# Nanobody substitutions at a binding site on Bacillus thymidine kinase

The target is thymidine kinase from Bacillus, the enzyme that phosphorylates thymidine in nucleotide salvage.

Target sequence: MSKLTVFTGSMFAGKSTALVEAGKKESEEGKTVLFIKPTLDSRYSENEIVTHDGESVRAMVIDHDTQMNIIDFFTIIGADVVLFDEVQFFTDDLVEMVSDLVGDGKTVYVAGLNSDYKLKPFETTTKLMEIADEVKVLTAVCADCAKQGATVTIKTSGSDDRIELGSEDIYKPVCHECYLTSVASSKGGDK

The site spans a hydrophobic stretch of loop and helix, the neighbouring strands and part of another helix. The binder is a nanobody (VHH) of 122 residues.

Starting design: QVQLQESGGGLVQAGGSLRLSCAASGNIFRINTMGWYRQAPGKEREFVASITSGGSTNYADSVKGRFTISRDNAKNTVYLQMNSLKPEDTAVYYCAVEAEPEPGLFLFKTYWGQGTQVTVSS

This is the structural model for those sequences.
């Protein structure tokens, strides 16, 4: 049955693991399954989605604005199930593409960050959540207090850029309470 | 190491019919989408039709209603029935097969046939 499911939450909440598990389940049911992620650069190593337990799947990489060559287009329109990771990095063009895929009878899963490190919503993720049949909000273990329930991604180093590539070296997941503490500390002394 | 064997091309009068076949063999875990592309002299290769393992089809607008794609999963073979052929259908037709060589990695590769000439005379 065609539908749109969104996996969202902070960094380190297991969004890619949930995405990969959904795709593997669909494949086990005999469906043709395609994983997609946006390009951030053209490096070959970016053609994978890797889970926290060391599993990986290949992913087709397409441009942020959903521009693609004809072969990639053919692959997408031929698939039964299409799964997009890192949707916060796509422009709004993805929302129309996903809507069209669902309207053509495909099952679509997306995974993406809900907010940046200043708690501003990512527009593409938000718009996909608004049209989804199901939204699953995932949480991480808070890096500051160790309780489950982290929903916020904070930036611990690096630039003030909204998009900066990194992992636990410049980002950590925190719960809302620890976020407020972090903001108060940063305001008091960070230059 | 996927091998594709195309057949069925040739010369036909406008309004006529041809049936193309393409059989896939070799080291394959799963064949996903099979399809046909064509390339006329001096033009870029264009999509014609596709069919998934579950039987879902897609067609280029220029061939809808005239061409029918089908597949036989037991033989790993895709067919293109081309009816009401027009001179503008003249092209080399390429079989395209998308396959996963290994389970669990979702690594799709596109394999191409060598092409078969279709010539539609007026």
């Amino acid at each position: 049955m065609s539908k749109l499911t969104v996996f969202t939450g902070s960094m380190f909440a297991g969004k890619s693991t949930a995405l990969v598990e959904a795709g593997k389940k669909e494949s086990e049911e005999g469906k043709t399954v395609l994983f997609i992620k946006p390009t951030l650069d053209s490096r070959y190593s970016e053609n994978e989605i890797v889970t926290h337990d060391g599993e990986s799947v290949r992913a087709m990489v397409i441009d942020h604005d959903t521009q693609m060559n004809i072969i990639d287009f053919f692959t997408i329109i031929g698939a039964d199930v299409v799964l997009f990771d890192e949707v916060q990095f796509f422009t709004d063009d993805l929302v129309e593409m996903v809507s069209d895929l669902v309207g053509d009878g495909k099952t679509v899963y997306v995974a993406g960050l809900n907010s940046d490190y200043k708690l501003k919503p990512f527009e593409t993720t938000t718009k996909l959540m608004e049209i989804a049949d199901e939204v699953k909000v995932l949480t991480a273990v808070c890096a500051d207090c160790a309780k489950q329930g982290a929903t916020v991604t904070i930036k611990t180093s690096g630039s003030d850029d909204r998009i900066e590539l990194g992992s636990e070296d410049i980002y950590k997941p925190v719960c809302h309470e620890c976020y407020l503490t972090s903001v108060a500390s940063s305001k008091g002394g960070d230059k | 190491q996927v091998q594709l064997q195309e057949s069925g091309g040739g010369l036909v009068q406008a309004g006529g019919s041809l049936r193309l076949s393409c059989a896939a063999s070799g080291n394959i875990f799963r064949i996903n989408t099979m399809g046909w592309y064509r390339q006329a002299p001096g033009k870029e290769r264009e999509f014609v039709a596709s069919i998934t393992s579950g039987g879902s089809t897609n067609y280029a607008d220029s061939v809808k209603g005239r061409f029918t794609i089908s597949r036989d999963n037991a033989k790993n073979t895709v067919y293109l029935q081309m009816n009401s052929l027009k001179p503008e259908d003249t092209a080399v037709y390429y079989c395209a097969v998308e396959a996963e060589p290994e389970p669990g990695l979702f690594l799709f590769k596109t394999y191409w046939g060598q092409g078969t000439q279709v010539t539609v005379s007026s």

Residues are numbered sequentially along each chain, without an antibody numbering scheme. In the starting design, the nanobody's framework and CDRs gather around the target's Ile70, Ile71, Phe74 and Thr75, while CDR3 also reaches the strands carrying the target's Val33 to Phe35, Val57 and Arg58. All structures and effects described here come from computational prediction, not from measurement. Each mutant is built on the running best and compared with it.

## Pro101Leu

Pro101Leu, in CDR3, outperforms the starting design in silico. Neither proline nor leucine makes a steady contact with the target here, but contacts appear elsewhere. The binder's Asn32 and Thr33 hydrogen-bond to the backbone of the target's Thr75 and Phe74, respectively, and the binder's Asn58 meets the Phe74 side chain.

Proline restricts the backbone, so its removal may let CDR3 relax and the other loops settle against the target. This mutant becomes the running best.

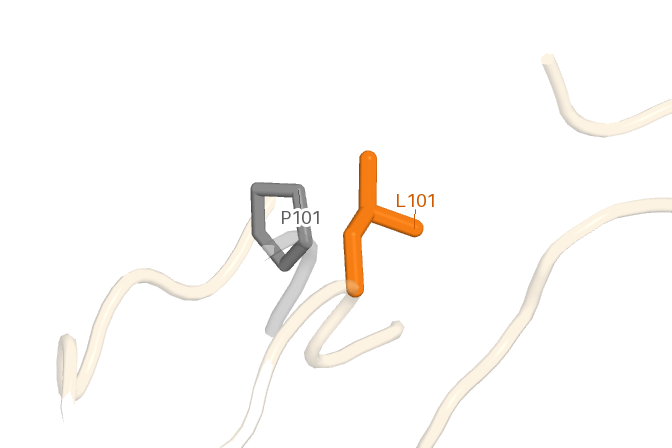
Pro101Leu has no target residue near enough to draw; in the close-ups, the old side chain is gray, the new one orange and target residues blue. The close-ups each come from a single predicted structure, whose polar contacts are dashed; only those that persist from model to model count as bonds in the text.

## Glu98Tyr

Glu98Tyr is expected to hurt binding severely. Glu98, in CDR3, lies against the target's Thr75 and hydrogen-bonds to it, whereas the tyrosine mutant cannot be placed on the target with confidence. A carboxylate on a flexible chain is a good partner for a threonine hydroxyl, and a rigid aromatic ring probably cannot reproduce that fit. Glu98 is retained.

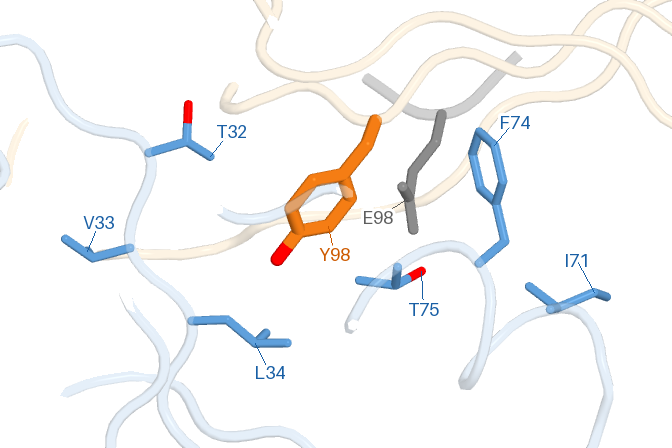
Glu98Tyr, shown with target residues Thr32, Val33, Leu34, Ile71, Phe74 and Thr75.

## Arg30Tyr + Phe106Ile

With Arg30Tyr + Phe106Ile, predicted binding is much weaker. In the running best, Arg30 of CDR1 hydrogen-bonds to the backbone of the target's Lys31 and touches its Thr32. Phe106 of CDR3 sits among the target's Lys24, Ser27, Val33, Phe35 and Val57, where a helix meets the strands.

The mutant has no reliable binding mode. Isoleucine may fill the space less well than a flat ring, and tyrosine may miss the arginine's hydrogen bond, but the two effects cannot be separated. Neither substitution is kept.

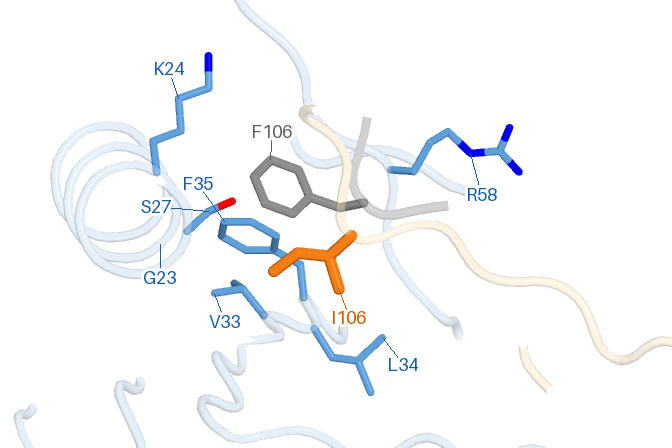
Phe106Ile, with the mutant laid onto the earlier design's pose, beside target residues including Lys24, Ser27, Val33 and Phe35.

## Leu107Pro

Leu107Pro is predicted to impair binding greatly. Leu107 rests against the target's Arg58, and the nearby binder residue Leu105 forms a main-chain hydrogen bond with that same arginine. With proline, the modelled complex becomes uncertain. Proline shortens the side chain's reach and constrains the backbone, which could distort the part of CDR3 that presents Leu105 and Phe106. Leucine stays.

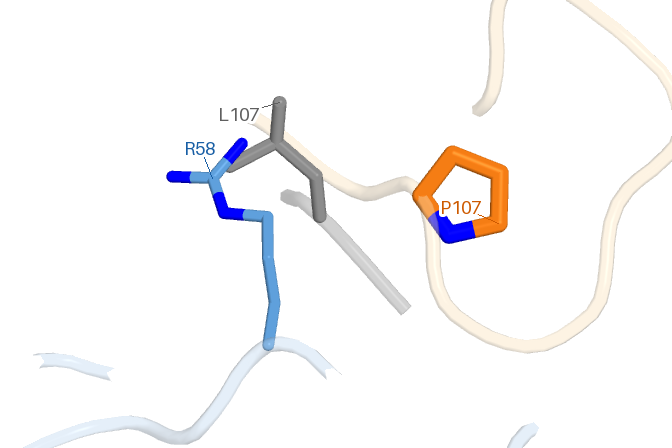
Leu107Pro, shown with the target's Arg58.

## Thr110Val

Thr110Val underperforms the running best in silico. Both side chains touch the target's Ile71, and the binder's Thr33 gains a contact with the target's Phe74, so the contacts do not explain the decline. Valine has nearly the shape of threonine but lacks its hydroxyl, which may serve the loop's conformation or its exposure to water. The substitution is dropped.

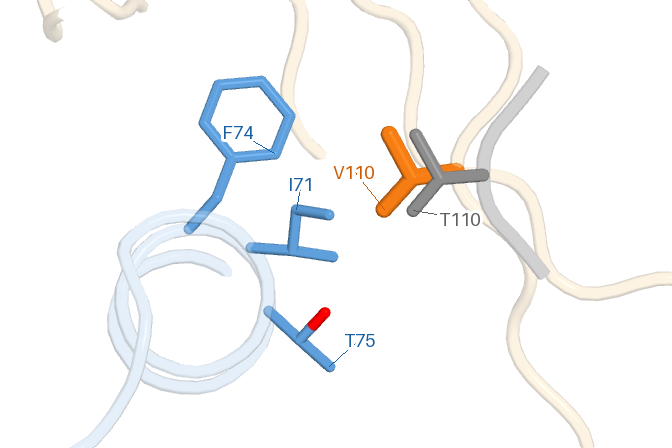
Thr110Val, shown with target residues Ile71, Phe74 and Thr75.

## Leu107Met

Predicted binding is weaker with Leu107Met. Methionine lies against the target's Arg58 just as leucine does, leaving no change in contacts to account for the result. One possibility is that branched leucine offers a firmer surface to the arginine than the more flexible methionine. The running best keeps Leu107.

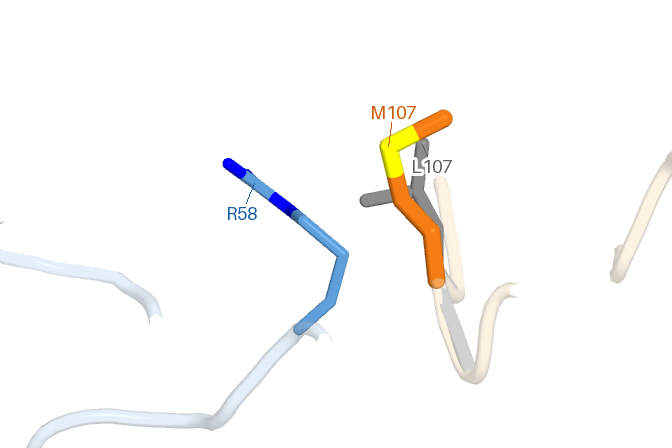
Leu107Met, shown with the target's Arg58.

## Phe106Asn + Phe108Ile

Phe106Asn + Phe108Ile underperforms by a wide margin in silico. The pair removes both aromatic rings from this part of CDR3: Phe106 from its place between helix and strands, and Phe108 from the target's Thr32, Val33, Leu34 and Thr75.

No dependable pose is found. A small polar amide seems ill suited to the valines and phenylalanine surrounding position 106, although isoleucine at 108 may contribute as well. Both phenylalanines remain in the running best.

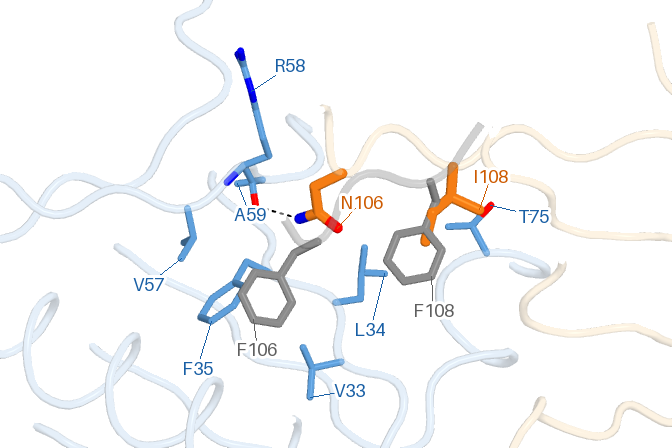
Phe106Asn + Phe108Ile, shown with target residues including Val33, Leu34, Phe35, Val57 and Thr75.

## Thr33Ala

Thr33Ala, in CDR1, is expected to hurt binding. Threonine hydrogen-bonds to the backbone of the target's Phe74, whereas alanine only makes nonpolar contact with that residue.

The surrounding interface also shifts. The binder's Asn32 loses its hydrogen bond to the target's Thr75, and framework residues Tyr37 and Phe47 leave the target's Ile71 and Ile70, respectively. New contacts, including those of the binder's Tyr37 and Ala96 with Phe74, apparently do not compensate. The threonine hydroxyl may help hold CDR1 in register, and Thr33 is kept.

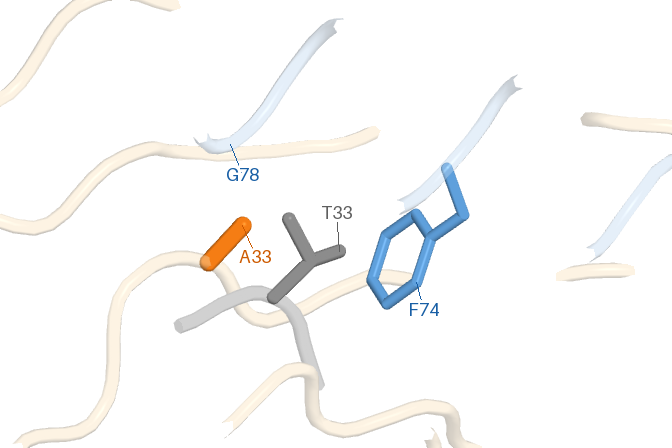
Thr33Ala, shown with target residues Phe74 and Gly78.

## Phe108Tyr

Phe108Tyr is predicted to impair binding. Tyrosine keeps the contacts with the target's Thr32 and Leu34 and adds a hydrogen bond to the backbone of its Val33, but no longer reaches its Thr75.

Elsewhere, the binder's Tyr37 gains a hydrogen bond to the backbone of the target's Ile70, while Arg30 and Asn32 of CDR1 lose theirs to the target's Lys31 and Thr75. The longer side chain may shift the nanobody enough that the new bonds come at the expense of existing ones. The mutant is set aside.

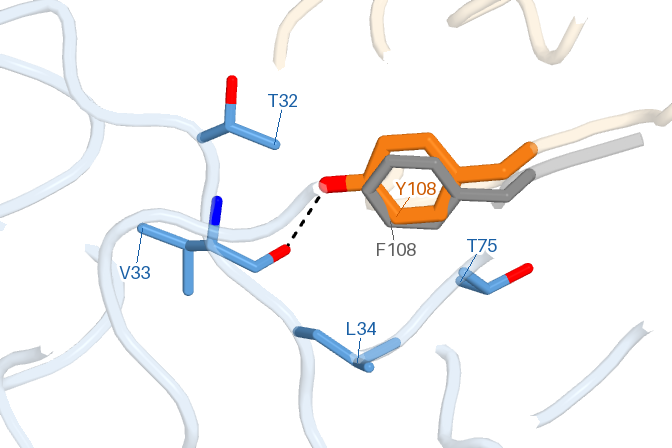
Phe108Tyr, shown with target residues Thr32, Val33, Leu34 and Thr75.

## Ser50Gly + Phe108His

Predicted binding is stronger with Ser50Gly + Phe108His. Ser50 of CDR2 presses on the target's Phe74, which glycine only grazes. His108 hydrogen-bonds to the backbone of the target's Val33 and, unlike tyrosine, stays in contact with both Leu34 and Thr75.

The binder's Asn32 now hydrogen-bonds to the target's Thr32 instead of Thr75. The binder's Thr33 gains packing against Phe74, and its Tyr37 loses contact with the target's Ile71. A compact polar ring may suit the strand edge, and glycine may give Phe74 more room, but neither substitution is tested alone. Both are carried forward in the new running best.

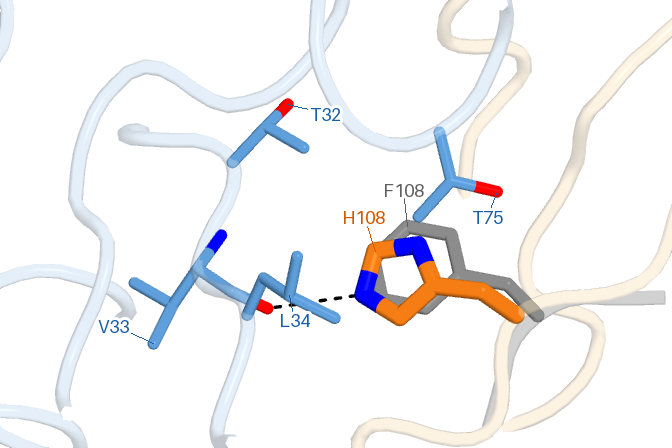
Phe108His, shown with target residues Thr32, Val33, Leu34 and Thr75.

## His108Ser

His108Ser is predicted to impair binding sharply. The histidine combines a hydrogen bond to the target's Val33 with packing on Leu34 and Thr75, and with serine the complex is no longer modelled convincingly. Serine can form hydrogen bonds but is probably too short to span these residues, so polarity alone seems insufficient. His108 stays.

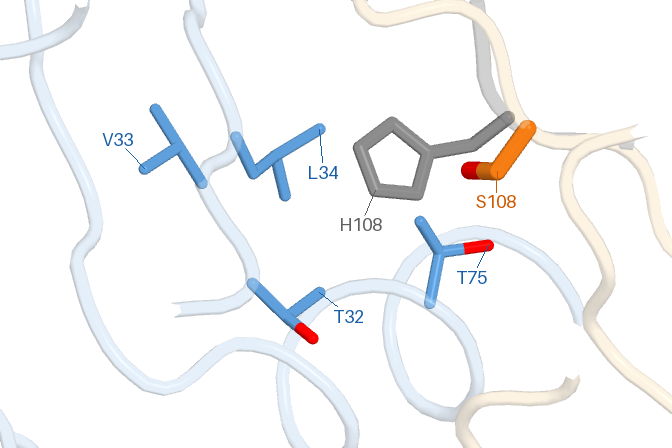
His108Ser, shown with target residues Thr32, Val33, Leu34 and Thr75.

## Gly35Ala

Gly35Ala, in CDR1, markedly underperforms the running best in silico. Glycine makes only a glancing contact with the target's Phe74, and alanine makes no steady contact at all. The binder's Tyr37 loses Phe74, its Thr33 loses the target's Ile77, and its Phe47 moves from the target's Phe73 to Ile70.

These changes suggest that the absence of a side chain leaves room for Phe74, and that even a methyl group disturbs the fit. Glycine is retained.

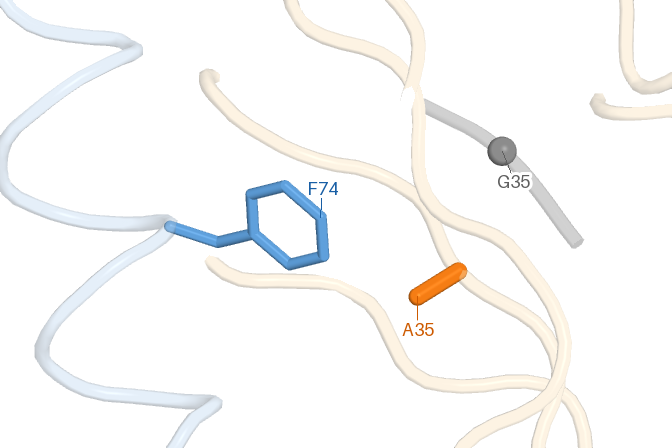
Gly35Ala, shown with the target's Phe74.

## Ala96Gly + Phe106Thr

Ala96Gly + Phe106Thr is expected to hurt binding substantially. Glycine removes the methyl group with which Ala96 of CDR3 touches the target's Phe74. Threonine replaces the ring lying against the target's Val33, Phe35 and Val57 with a small, partly polar group.

The predicted placement is unreliable, and the pair is discarded. Every mutant lacking Phe106 fares very poorly, which points to a need for the ring, but each carries a second substitution that could share the blame.

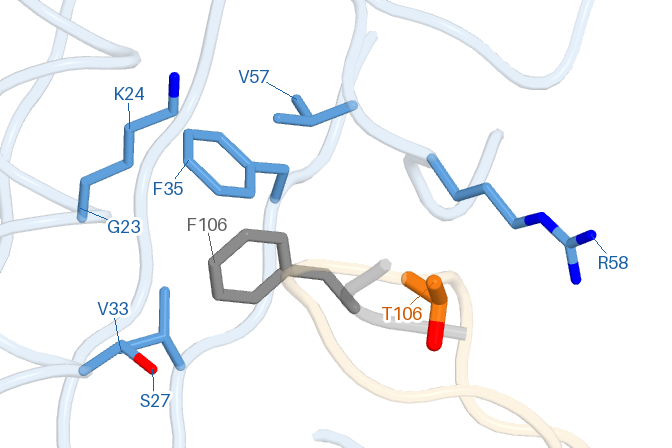
Phe106Thr, shown with target residues including Lys24, Ser27, Val33, Phe35 and Val57.

## Thr33Ile + Gly50Phe

For Thr33Ile + Gly50Phe, predicted binding is far weaker. Ile33 touches the target's Phe74, Thr75 and Gly78 but lacks the threonine's hydrogen bond to the Phe74 backbone. Phe50 reaches the target's Phe74 and Ile77.

Meanwhile, the binder's Phe47 and Asn58 lose the target's Phe73, and its Ala96 loses Phe74, although its Thr110 regains the target's Ile71. The added bulk may prop the surfaces apart, and the missing hydroxyl may matter as it seems to in Thr33Ala. Their shares are unknown, and neither substitution is adopted.

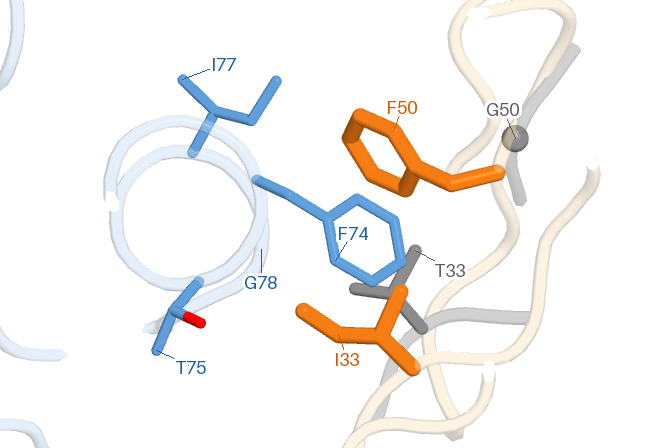
Thr33Ile + Gly50Phe, shown with target residues Phe74, Thr75, Ile77 and Gly78.

## Glu98Met

Glu98Met underperforms heavily in silico. In the running best, Glu98 lies against the target's Phe74 and Thr75 and hydrogen-bonds to the latter. Methionine is similar in length and flexibility, yet gives no trustworthy pose. Taken with Glu98Tyr, this suggests that the carboxylate matters beyond the space it fills. The glutamate remains.

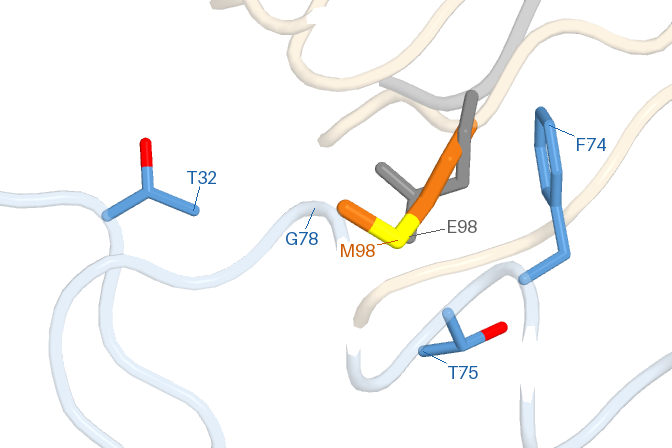
Glu98Met, shown with target residues Thr32, Phe74, Thr75 and Gly78.

## Lys109Arg

Lys109Arg, in CDR3, is predicted to improve binding. Neither residue touches the target steadily, and no contacts are noted as gained or lost elsewhere, so the interface offers no direct explanation. Arginine preserves the positive charge and might help support the loop through its guanidinium group. This mutant becomes the running best.

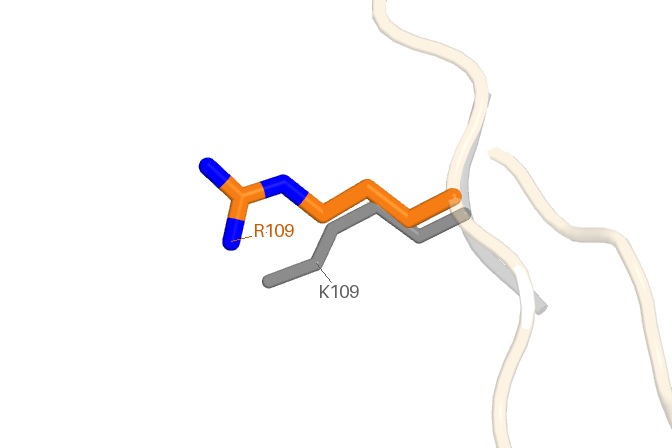
Lys109Arg, with no target residue near enough to draw.

## Gly35Glu

Gly35Glu is expected to hurt binding badly. Where glycine just brushes the target's Phe74, glutamate introduces both bulk and charge, and the nanobody's position on the target becomes doubtful. Since alanine is also poorly tolerated, lack of space is the simplest inference, with burial of a charge as a possible further cost. Gly35 is kept.

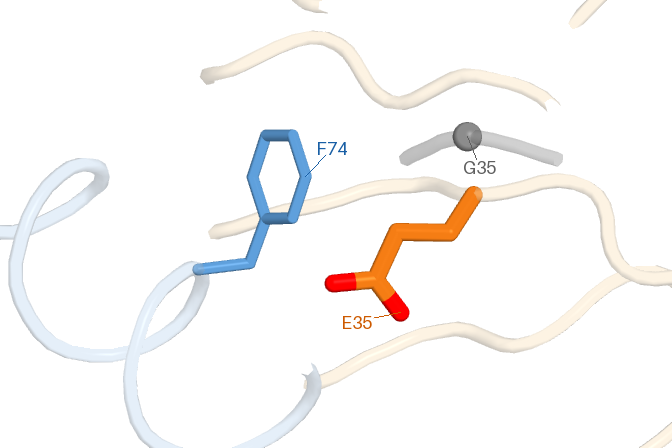
Gly35Glu, shown with the target's Phe74.

## Thr110Asp

Thr110Asp makes predicted binding much weaker. Thr110 now contacts the target's Phe74, and the aspartate mutant yields no well-defined complex. A carboxylate is probably unfavorable beside this hydrophobic surface. Because valine also underperforms, the position seems to prefer threonine's combination of a methyl group and an uncharged hydroxyl. The running best is unchanged.

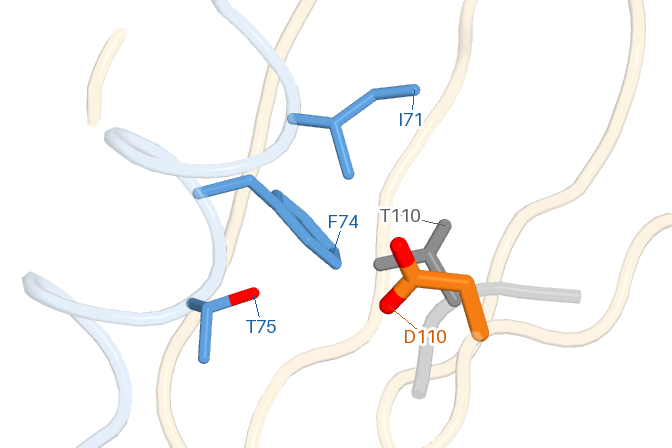
Thr110Asp, shown with target residues Ile71, Phe74 and Thr75.

## The final design

The best design overall carries Ser50Gly + Pro101Leu + Phe108His + Lys109Arg. It far outperforms the starting design in silico, and its interface is predicted with confidence.

Final design: QVQLQESGGGLVQAGGSLRLSCAASGNIFRINTMGWYRQAPGKEREFVAGITSGGSTNYADSVKGRFTISRDNAKNTVYLQMNSLKPEDTAVYYCAVEAELEPGLFLHRTYWGQGTQVTVSS

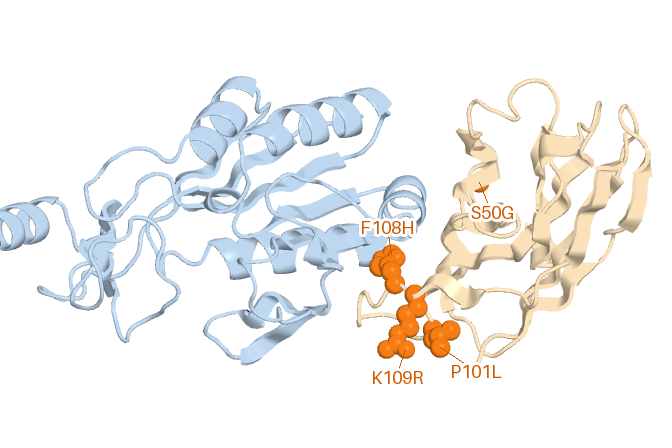
The whole final complex, with the target pale blue, the binder pale orange and the side chains that differ from the start as orange spheres.

## What the target wants from a binder

The predictions favor a close-fitting cradle for the target's Phe74, formed by the binder's Thr33, Tyr37, Phe47, Ala96, Glu98 and Thr110. Position 35 is best left as glycine, and the best design also has glycine at 50. Threonine is preferred at 33, where it bonds to the target backbone, and at 110. Glutamate is preferred at 98, although its hydrogen bond to the target's Thr75 is not evident in the final model. The binder's Asn58 and Trp112 cover the surrounding Phe73, Ile77 and Ile71 of the target.

Along the target's strands, the predictions favor Phe106 in the hollow beside Phe35, Leu107 against Arg58, and a main-chain bond from Leu105 to that arginine. At binder position 108, histidine, introduced together with Gly50, provides both packing and a bond to the target's Val33. Arg30 and Asn32 of CDR1 add hydrogen bonds to the adjoining target loop. Leucine at 101 and arginine at 109 are favored without steady target contact.

The changes to avoid, according to the predictions, are added bulk or new charge around the target's Phe74, loss of the polar groups at binder positions 33, 98 and 110, proline at 107, serine at 108 and, probably, loss of the ring at 106. An extra hydrogen bond or hydrophobic contact is not expected to help when it displaces the contacts around it.